Client: The target is a knottin scorpion toxin-like domain-containing protein from Solanoideae: MEHFFKVIFLLVLISIGYAEAKDCVEWSKTYKGFCRAQKCRDACISEGFTNGYCVSLRRYRRCSCSKPCIFNNYLP

My starting nanobody, numbered sequentially along the chain, is: EVQLAESGGGLVEPGGSLRLSCAASGRISSIFFMGWGRQAPGKQRELVATISSGGSTNYVDSVKGRFTISRDNAKNTVYLQMNSLKPEDTAVYYCNALYEVSPTRMMMSWGQGTQVTVSS

In silico complex, binder last:
Amino acid sequence: MEHFFKVIFLLVLISIGYAEAKDCVEWSKTYKGFCRAQKCRDACISEGFTNGYCVSLRRYRRCSCSKPCIFNNYLP
Amino acid sequence: EVQLAESGGGLVEPGGSLRLSCAASGRISSIFFMGWGRQAPGKQRELVATISSGGSTNYVDSVKGRFTISRDNAKNTVYLQMNSLKPEDTAVYYCNALYEVSPTRMMMSWGQGTQVTVSS
């Protein structure tokens, strides 16, 4: 009984849970200037994302915003 | 898409050291940075260390001076050298990579995780 439930539960997680291993990322639309980690995160949360990260690009850092991918079926 | 394979976790005494490895494969030329996050029981996952494709490193304050991230470009592998380990470093450690999938879209992949346990 418990083993059967675990198998069904694993099949459901395979169908929907693997999207959680990927985050979808876009450049912040509102952040201005040199990227600072906490300020970038705050800006991204205000834009409706779940987190934000600074990305180093040659001589400057740009704020990127991330959220879980809803429709990503690819898995690690 | 980028696939990540991490290893090197284990059980260690306080004050000890571990070296984590993460090999990237797939669309590795489009990676902006690689790094490590960790998730302790009952806590949210946090980024711990990152290294950009240009070699710039960043660390969370709680690990500065103790952890060092490095990269072997020939193997597309990043390492996290963890020294002076403390019980509060106990967590599942996840490799991650931020990479470009189109001119306007990026994606962050996370590895399966490797357990690090620091017990007194």

How does it sit on the target?

Consultant: The prediction cannot place it with confidence. All structures and outcomes here are computed, and none has been tested experimentally. Each candidate is compared with the reference, the best design so far.

Client: True or false: with M107Y, the binder holds the target less well.

Consultant: False; predicted binding improves, and this becomes the reference. With Met107 in CDR3 there is no reliable pose, whereas Tyr107 lies against the target's Lys22, Cys24 and Cys69. Its broad ring plausibly helps anchor the loop.

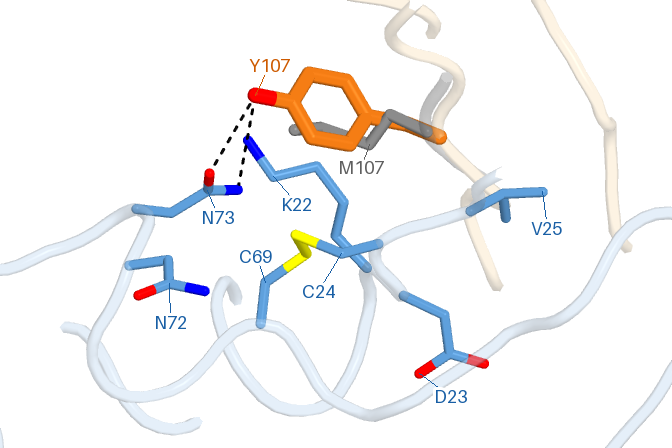
M107Y beside target Lys22, Cys24 and Cys69, with the old side chain gray, the new one orange and target residues blue. Throughout, dashed lines are the polar contacts of just the one model drawn; the text follows the consensus of the predictions, so the two can differ.

Client: Is S109Y worse at binding than the reference?

Consultant: No, it is predicted to be equivalent, so the reference stays. In CDR3, Ser109 grazes target Ala21 and Lys22, while Tyr109 rests against Lys22. Binder Pro103 and Trp110 also gain contacts, without evident benefit.

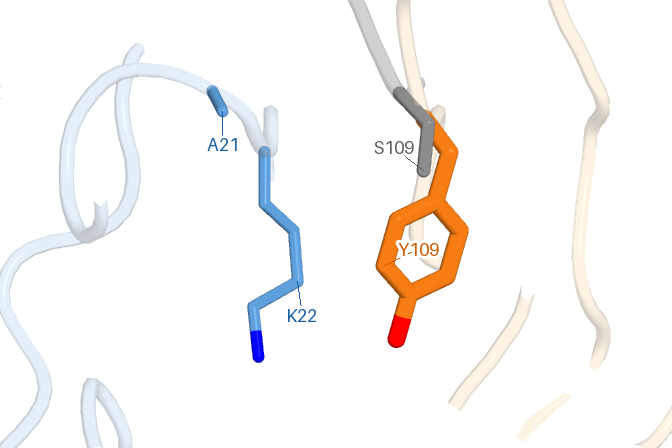
S109Y with target Ala21 and Lys22.

Client: True or false: S56I+T104N+S109Y strengthens binding.

Consultant: True, in the prediction, and all three carry forward. Ile56 in CDR2 meets target Arg58, where serine had no steady partner. In CDR3, Thr104 only brushed target Val25, but Asn104's amide hydrogen-bonds to the backbone of target Trp27. Tyr109 again meets Lys22, while binder Phe32 loses target Leu57. No single substitution can take the credit.

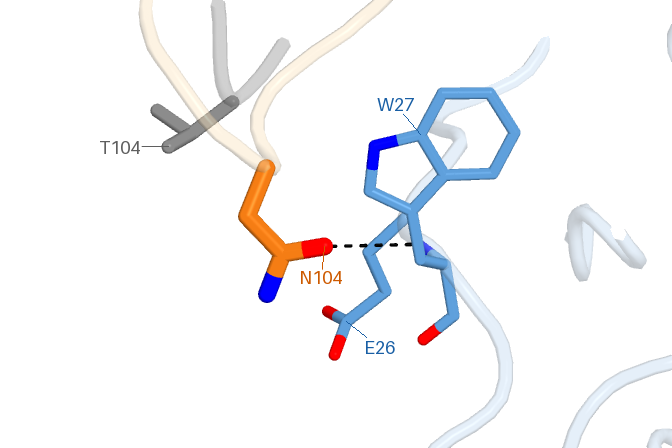
T104N with target Glu26 and Trp27.

Client: Should I prioritize F32V+T57I?

Consultant: Yes; expected binding rises, making this the reference. In CDR1, Phe32 skimmed target Trp27, whereas the smaller Val32 settles against target Leu57, a hydrophobic match. Binder position 57 in CDR2 has no steady contact either way, and binder Leu98 leaves target Val55. The two substitutions' effects cannot be separated.

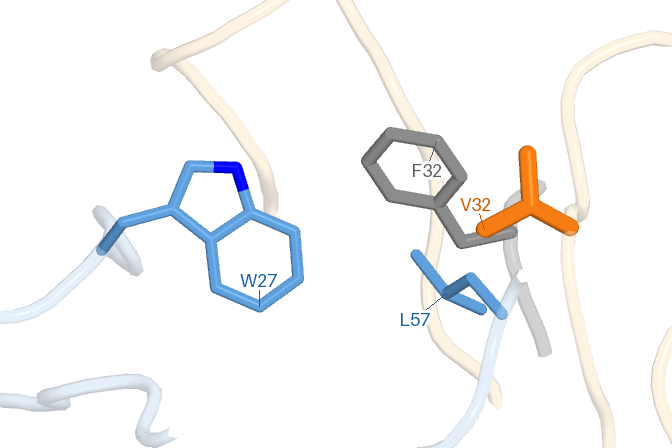
F32V with target Trp27 and Leu57.

Client: If the reference acquires Y107Q, which way does binding move?

Consultant: Sharply downward, by prediction. Gln107 keeps target Lys22 but loses Cys24 and Cys69. A polar amide probably suits this largely nonpolar patch poorly.

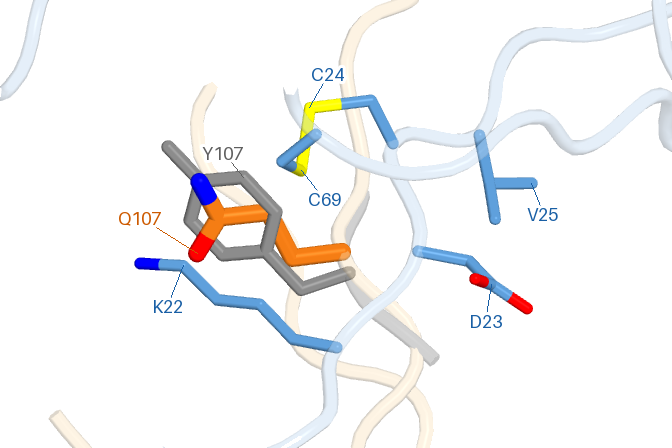
Y107Q with target Lys22, Cys24 and Cys69.

Client: Does Y109M make it bind better?

Consultant: No, modelled binding is worse. Met109 keeps target Lys22 and adds Ala21, and binder Ile56 and Leu98 gain contacts too. Those gains do not explain the decline.

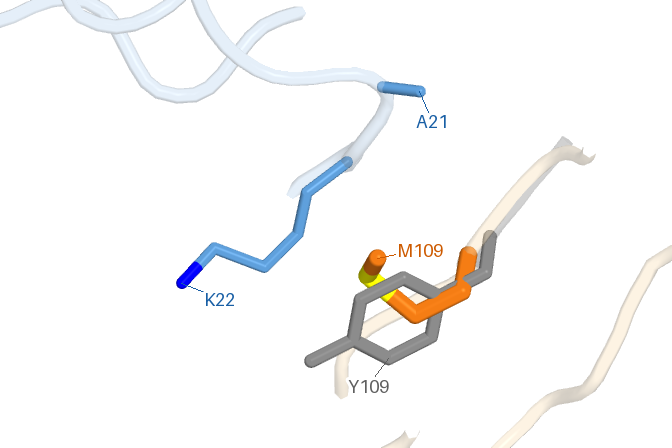
Y109M with target Ala21 and Lys22.

Client: True or false: with Y109H, the binder no longer matches the reference.

Consultant: True; it is predicted to bind far less well. His109 still touches target Lys22, and binder Leu98 regains target Val55, so the contacts give no clear reason. Perhaps tyrosine's larger ring covers the lysine's hydrocarbon stem better than histidine or methionine does.

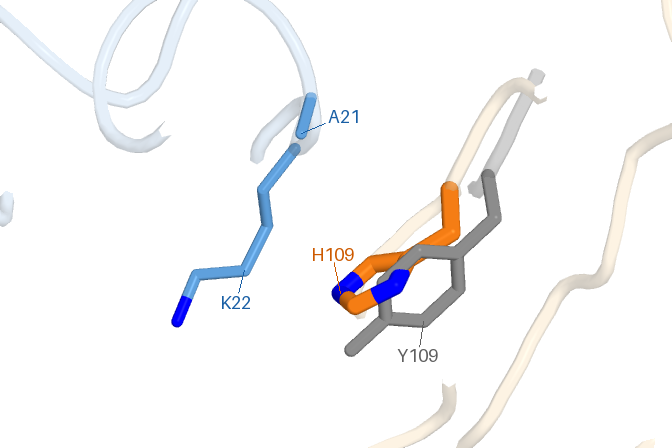
Y109H with target Ala21 and Lys22.

Client: Is I56L+Y59S a weaker binder?

Consultant: No, it is computed to be about equal, and the reference stands. In CDR2, Leu56 trades target Arg58 for Ser56 and Leu57, while Ser59 gives up tyrosine's faint touch on target Arg61. Binder Met108 also leaves target Tyr53. The changes may be minor or may offset each other.

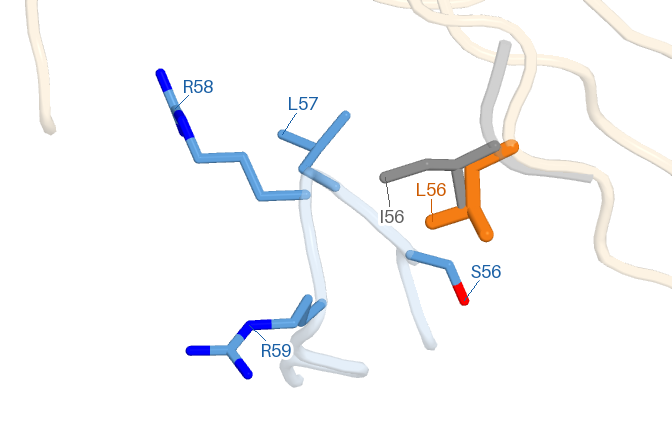
I56L with target Ser56, Leu57 and Arg58.

Client: True or false: N58D strengthens binding.

Consultant: True; predicted binding improves, and this is the new reference. Asn58 in CDR2 simply rested against target Ser56. Asp58 also hydrogen-bonds to it and forms a salt bridge with target Arg61, while binder Ser52 gains target Leu57. A negative charge likely suits this arginine-rich loop.

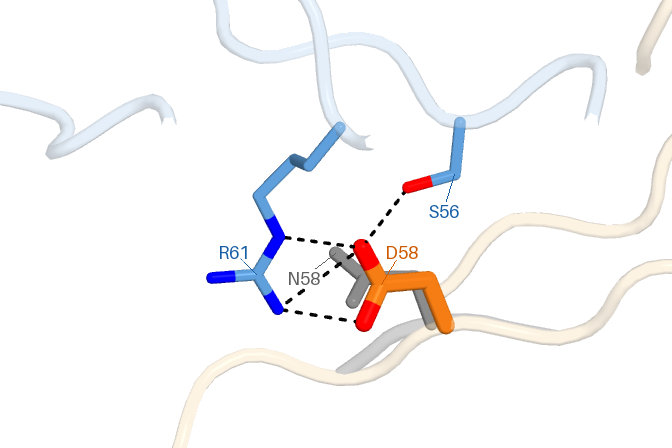
N58D with target Ser56 and Arg61.

Client: Does Y107I deserve priority?

Consultant: Not particularly; expected binding is about unchanged, so tyrosine stays. Ile107 keeps only target Lys22, and binder Met108 loses target Tyr53. Glutamine shed the same cysteine contacts and fared far worse, so those contacts cannot be the whole explanation. Hydrophobic bulk may matter, and perhaps shape too, given the starting methionine's poorer showing.

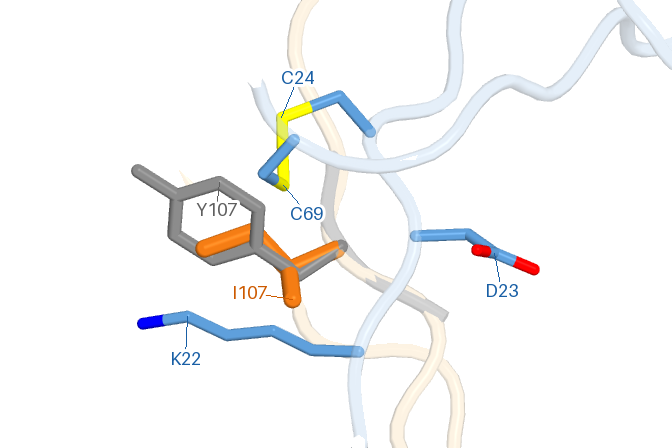
Y107I with target Lys22, Cys24 and Cys69.

Client: Suppose the reference acquires V32M. Where does binding go?

Consultant: Probably nowhere; the prediction stays flat, and valine remains. Met32 lies against target Leu57 as Val32 does, suggesting that either nonpolar side chain serves.

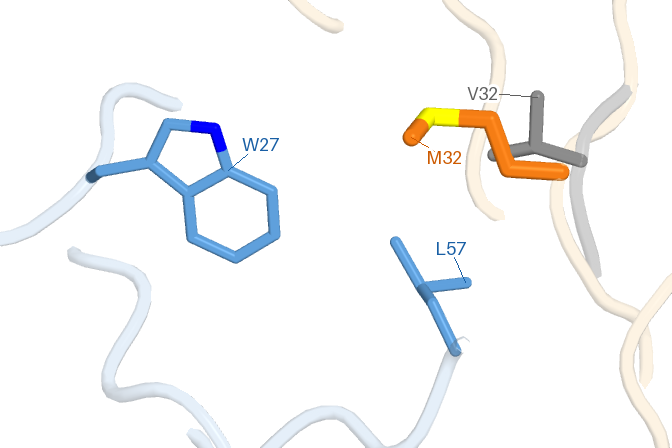
V32M with target Trp27 and Leu57.

Client: Quick question: does L98V improve binding?

Consultant: No, modelled binding is far worse. Leu98 in CDR3 reaches target Leu57, but the shorter valine has no steady contact. Binder Val32, Phe33 and Ser52 lose Leu57 too, although Met108 gains target Val25. Leucine's reach seems to hold this cluster together.

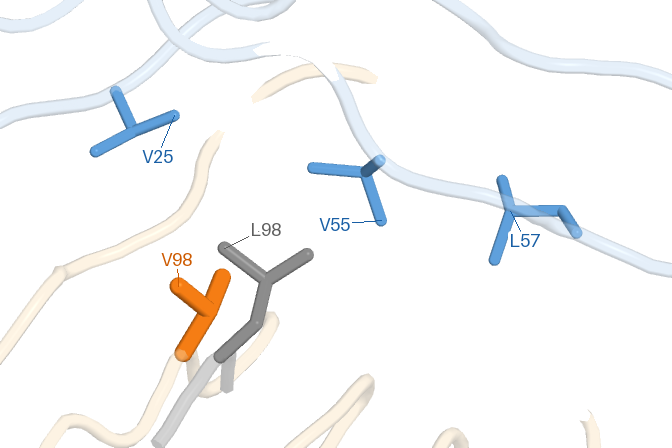
L98V with target Val55 and Leu57.

Client: True or false: D58G leaves the binder weaker than the reference.

Consultant: True, as predicted binding falls. Gly58 hardly meets target Ser56 and Arg61, forfeiting the hydrogen bond and salt bridge. Binder Phe33 and Ser52 lose target Leu57, and Pro103 loses its bond to target Trp27, though Asn104 gains target Glu26. The carboxylate apparently steadies the wider interface.

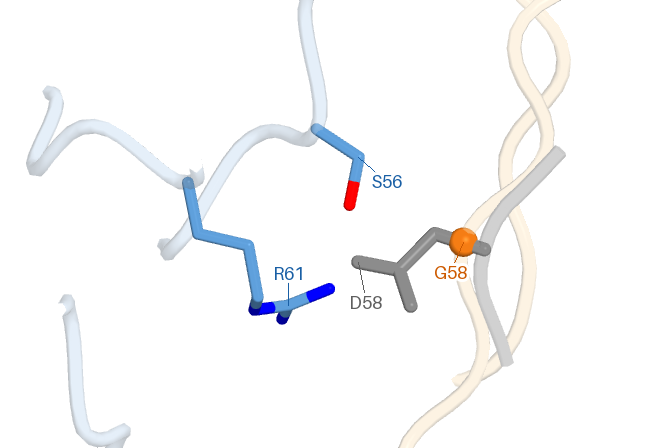
D58G with target Ser56 and Arg61.

Client: Is V32Y worse than the reference?

Consultant: Yes, it is predicted to be worse. Tyr32 keeps target Leu57 and binder Leu98 gains target Val55, but binder Phe33 and Ser52 lose Leu57. The ring may crowd its neighbours where valine and flexible methionine fit.

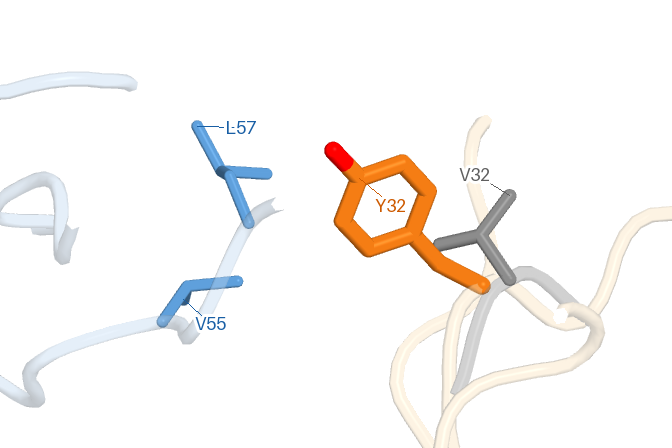
V32Y with target Val55 and Leu57.

Client: True or false: S52L+Y59F+Y107K strengthens binding.

Consultant: False; computed binding gets much weaker. Leu52 only grazes target Ser56 and Leu57, loosening serine's contact with the latter. Phe59 gains a backbone hydrogen bond to target Arg61. Lys107 keeps only target Cys69 and brings positive charge near Lys22, which may be unfavorable. Binder Val32 and Phe33 lose Leu57, and Pro103 loses its bond to target Trp27. The blame cannot be assigned to one substitution.

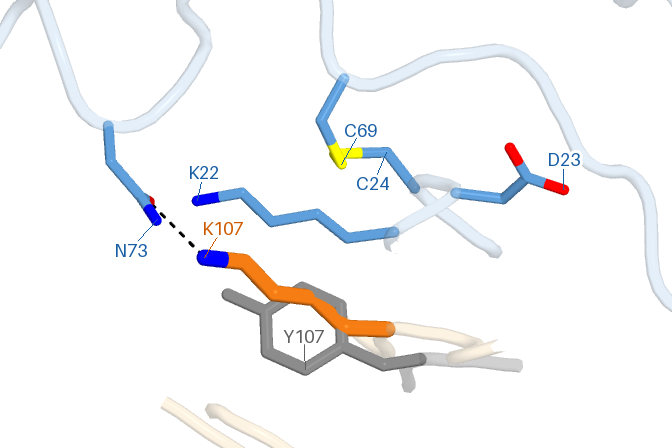
Y107K with target Lys22, Cys24 and Cys69.

Client: Should I prioritize F33L?

Consultant: Yes; predicted binding rises, and it becomes the reference. In CDR1, Phe33 touched target Val55 and Leu57, while Leu33 keeps only Leu57. However, binder Ser52 now hydrogen-bonds to Leu57's backbone, Glu100 forms a salt bridge with target Arg58, and Tyr107 reaches target Tyr74. The smaller side chain may let the surfaces settle closer.

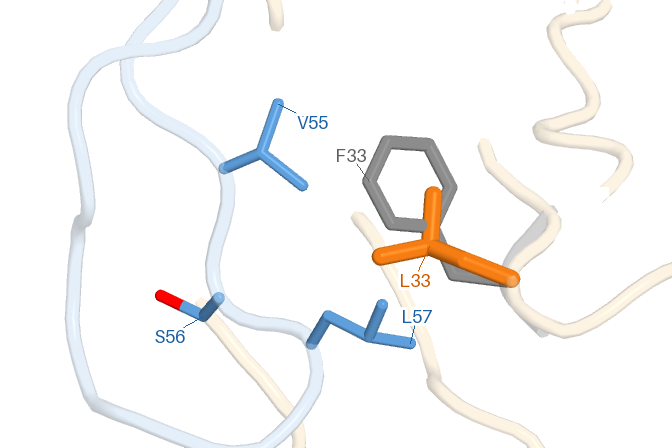
F33L with target Val55 and Leu57.

Client: Which design is best overall?

Consultant: That one, carrying F32V+F33L+S56I+T57I+N58D+T104N+M107Y+S109Y. It has a confidently modelled interface and is predicted to bind far better than the start. Its sequence is: EVQLAESGGGLVEPGGSLRLSCAASGRISSIVLMGWGRQAPGKQRELVATISSGGIIDYVDSVKGRFTISRDNAKNTVYLQMNSLKPEDTAVYYCNALYEVSPNRMYMYWGQGTQVTVSS

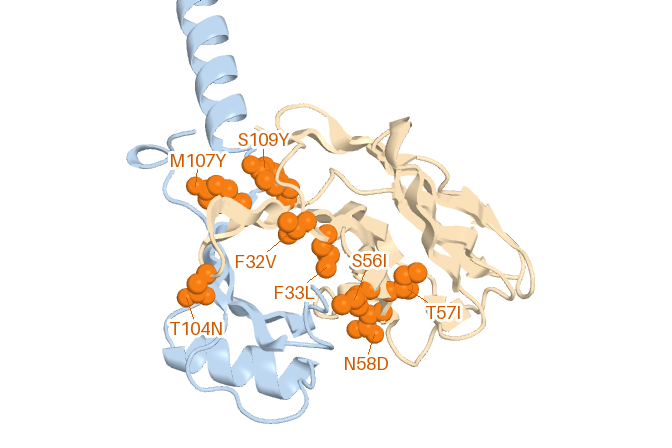
The whole final complex, with the target pale blue, the binder pale orange and side chains that differ from the start as orange spheres.

Client: What does this target want from a binder?

Consultant: The predictions favor three things. First comes CDR3 lying along target Ala21 to Trp27, with backbone hydrogen bonds from binder Pro103, Met106, Met108 and the adjoining Trp110, plus Asn104's bond to Trp27. Here they favor tyrosine or isoleucine at binder position 107 and tyrosine at 109, both against target Lys22.

Second is a snug nonpolar cluster around target Leu57: valine or methionine at binder position 32, leucine at 33 and leucine at 98, with Ser52 bonding to the target backbone.

Third is negative charge facing the target's arginines, above all binder Asp58 against Arg61, accompanied by binder Asp61 against the same residue and Glu100 against target Arg58.

They argue against tyrosine at binder position 32, glycine at 58, valine at 98, glutamine at 107, and histidine or methionine at 109. Leucine at 52 and lysine at 107 are suspect, but appear only in combination.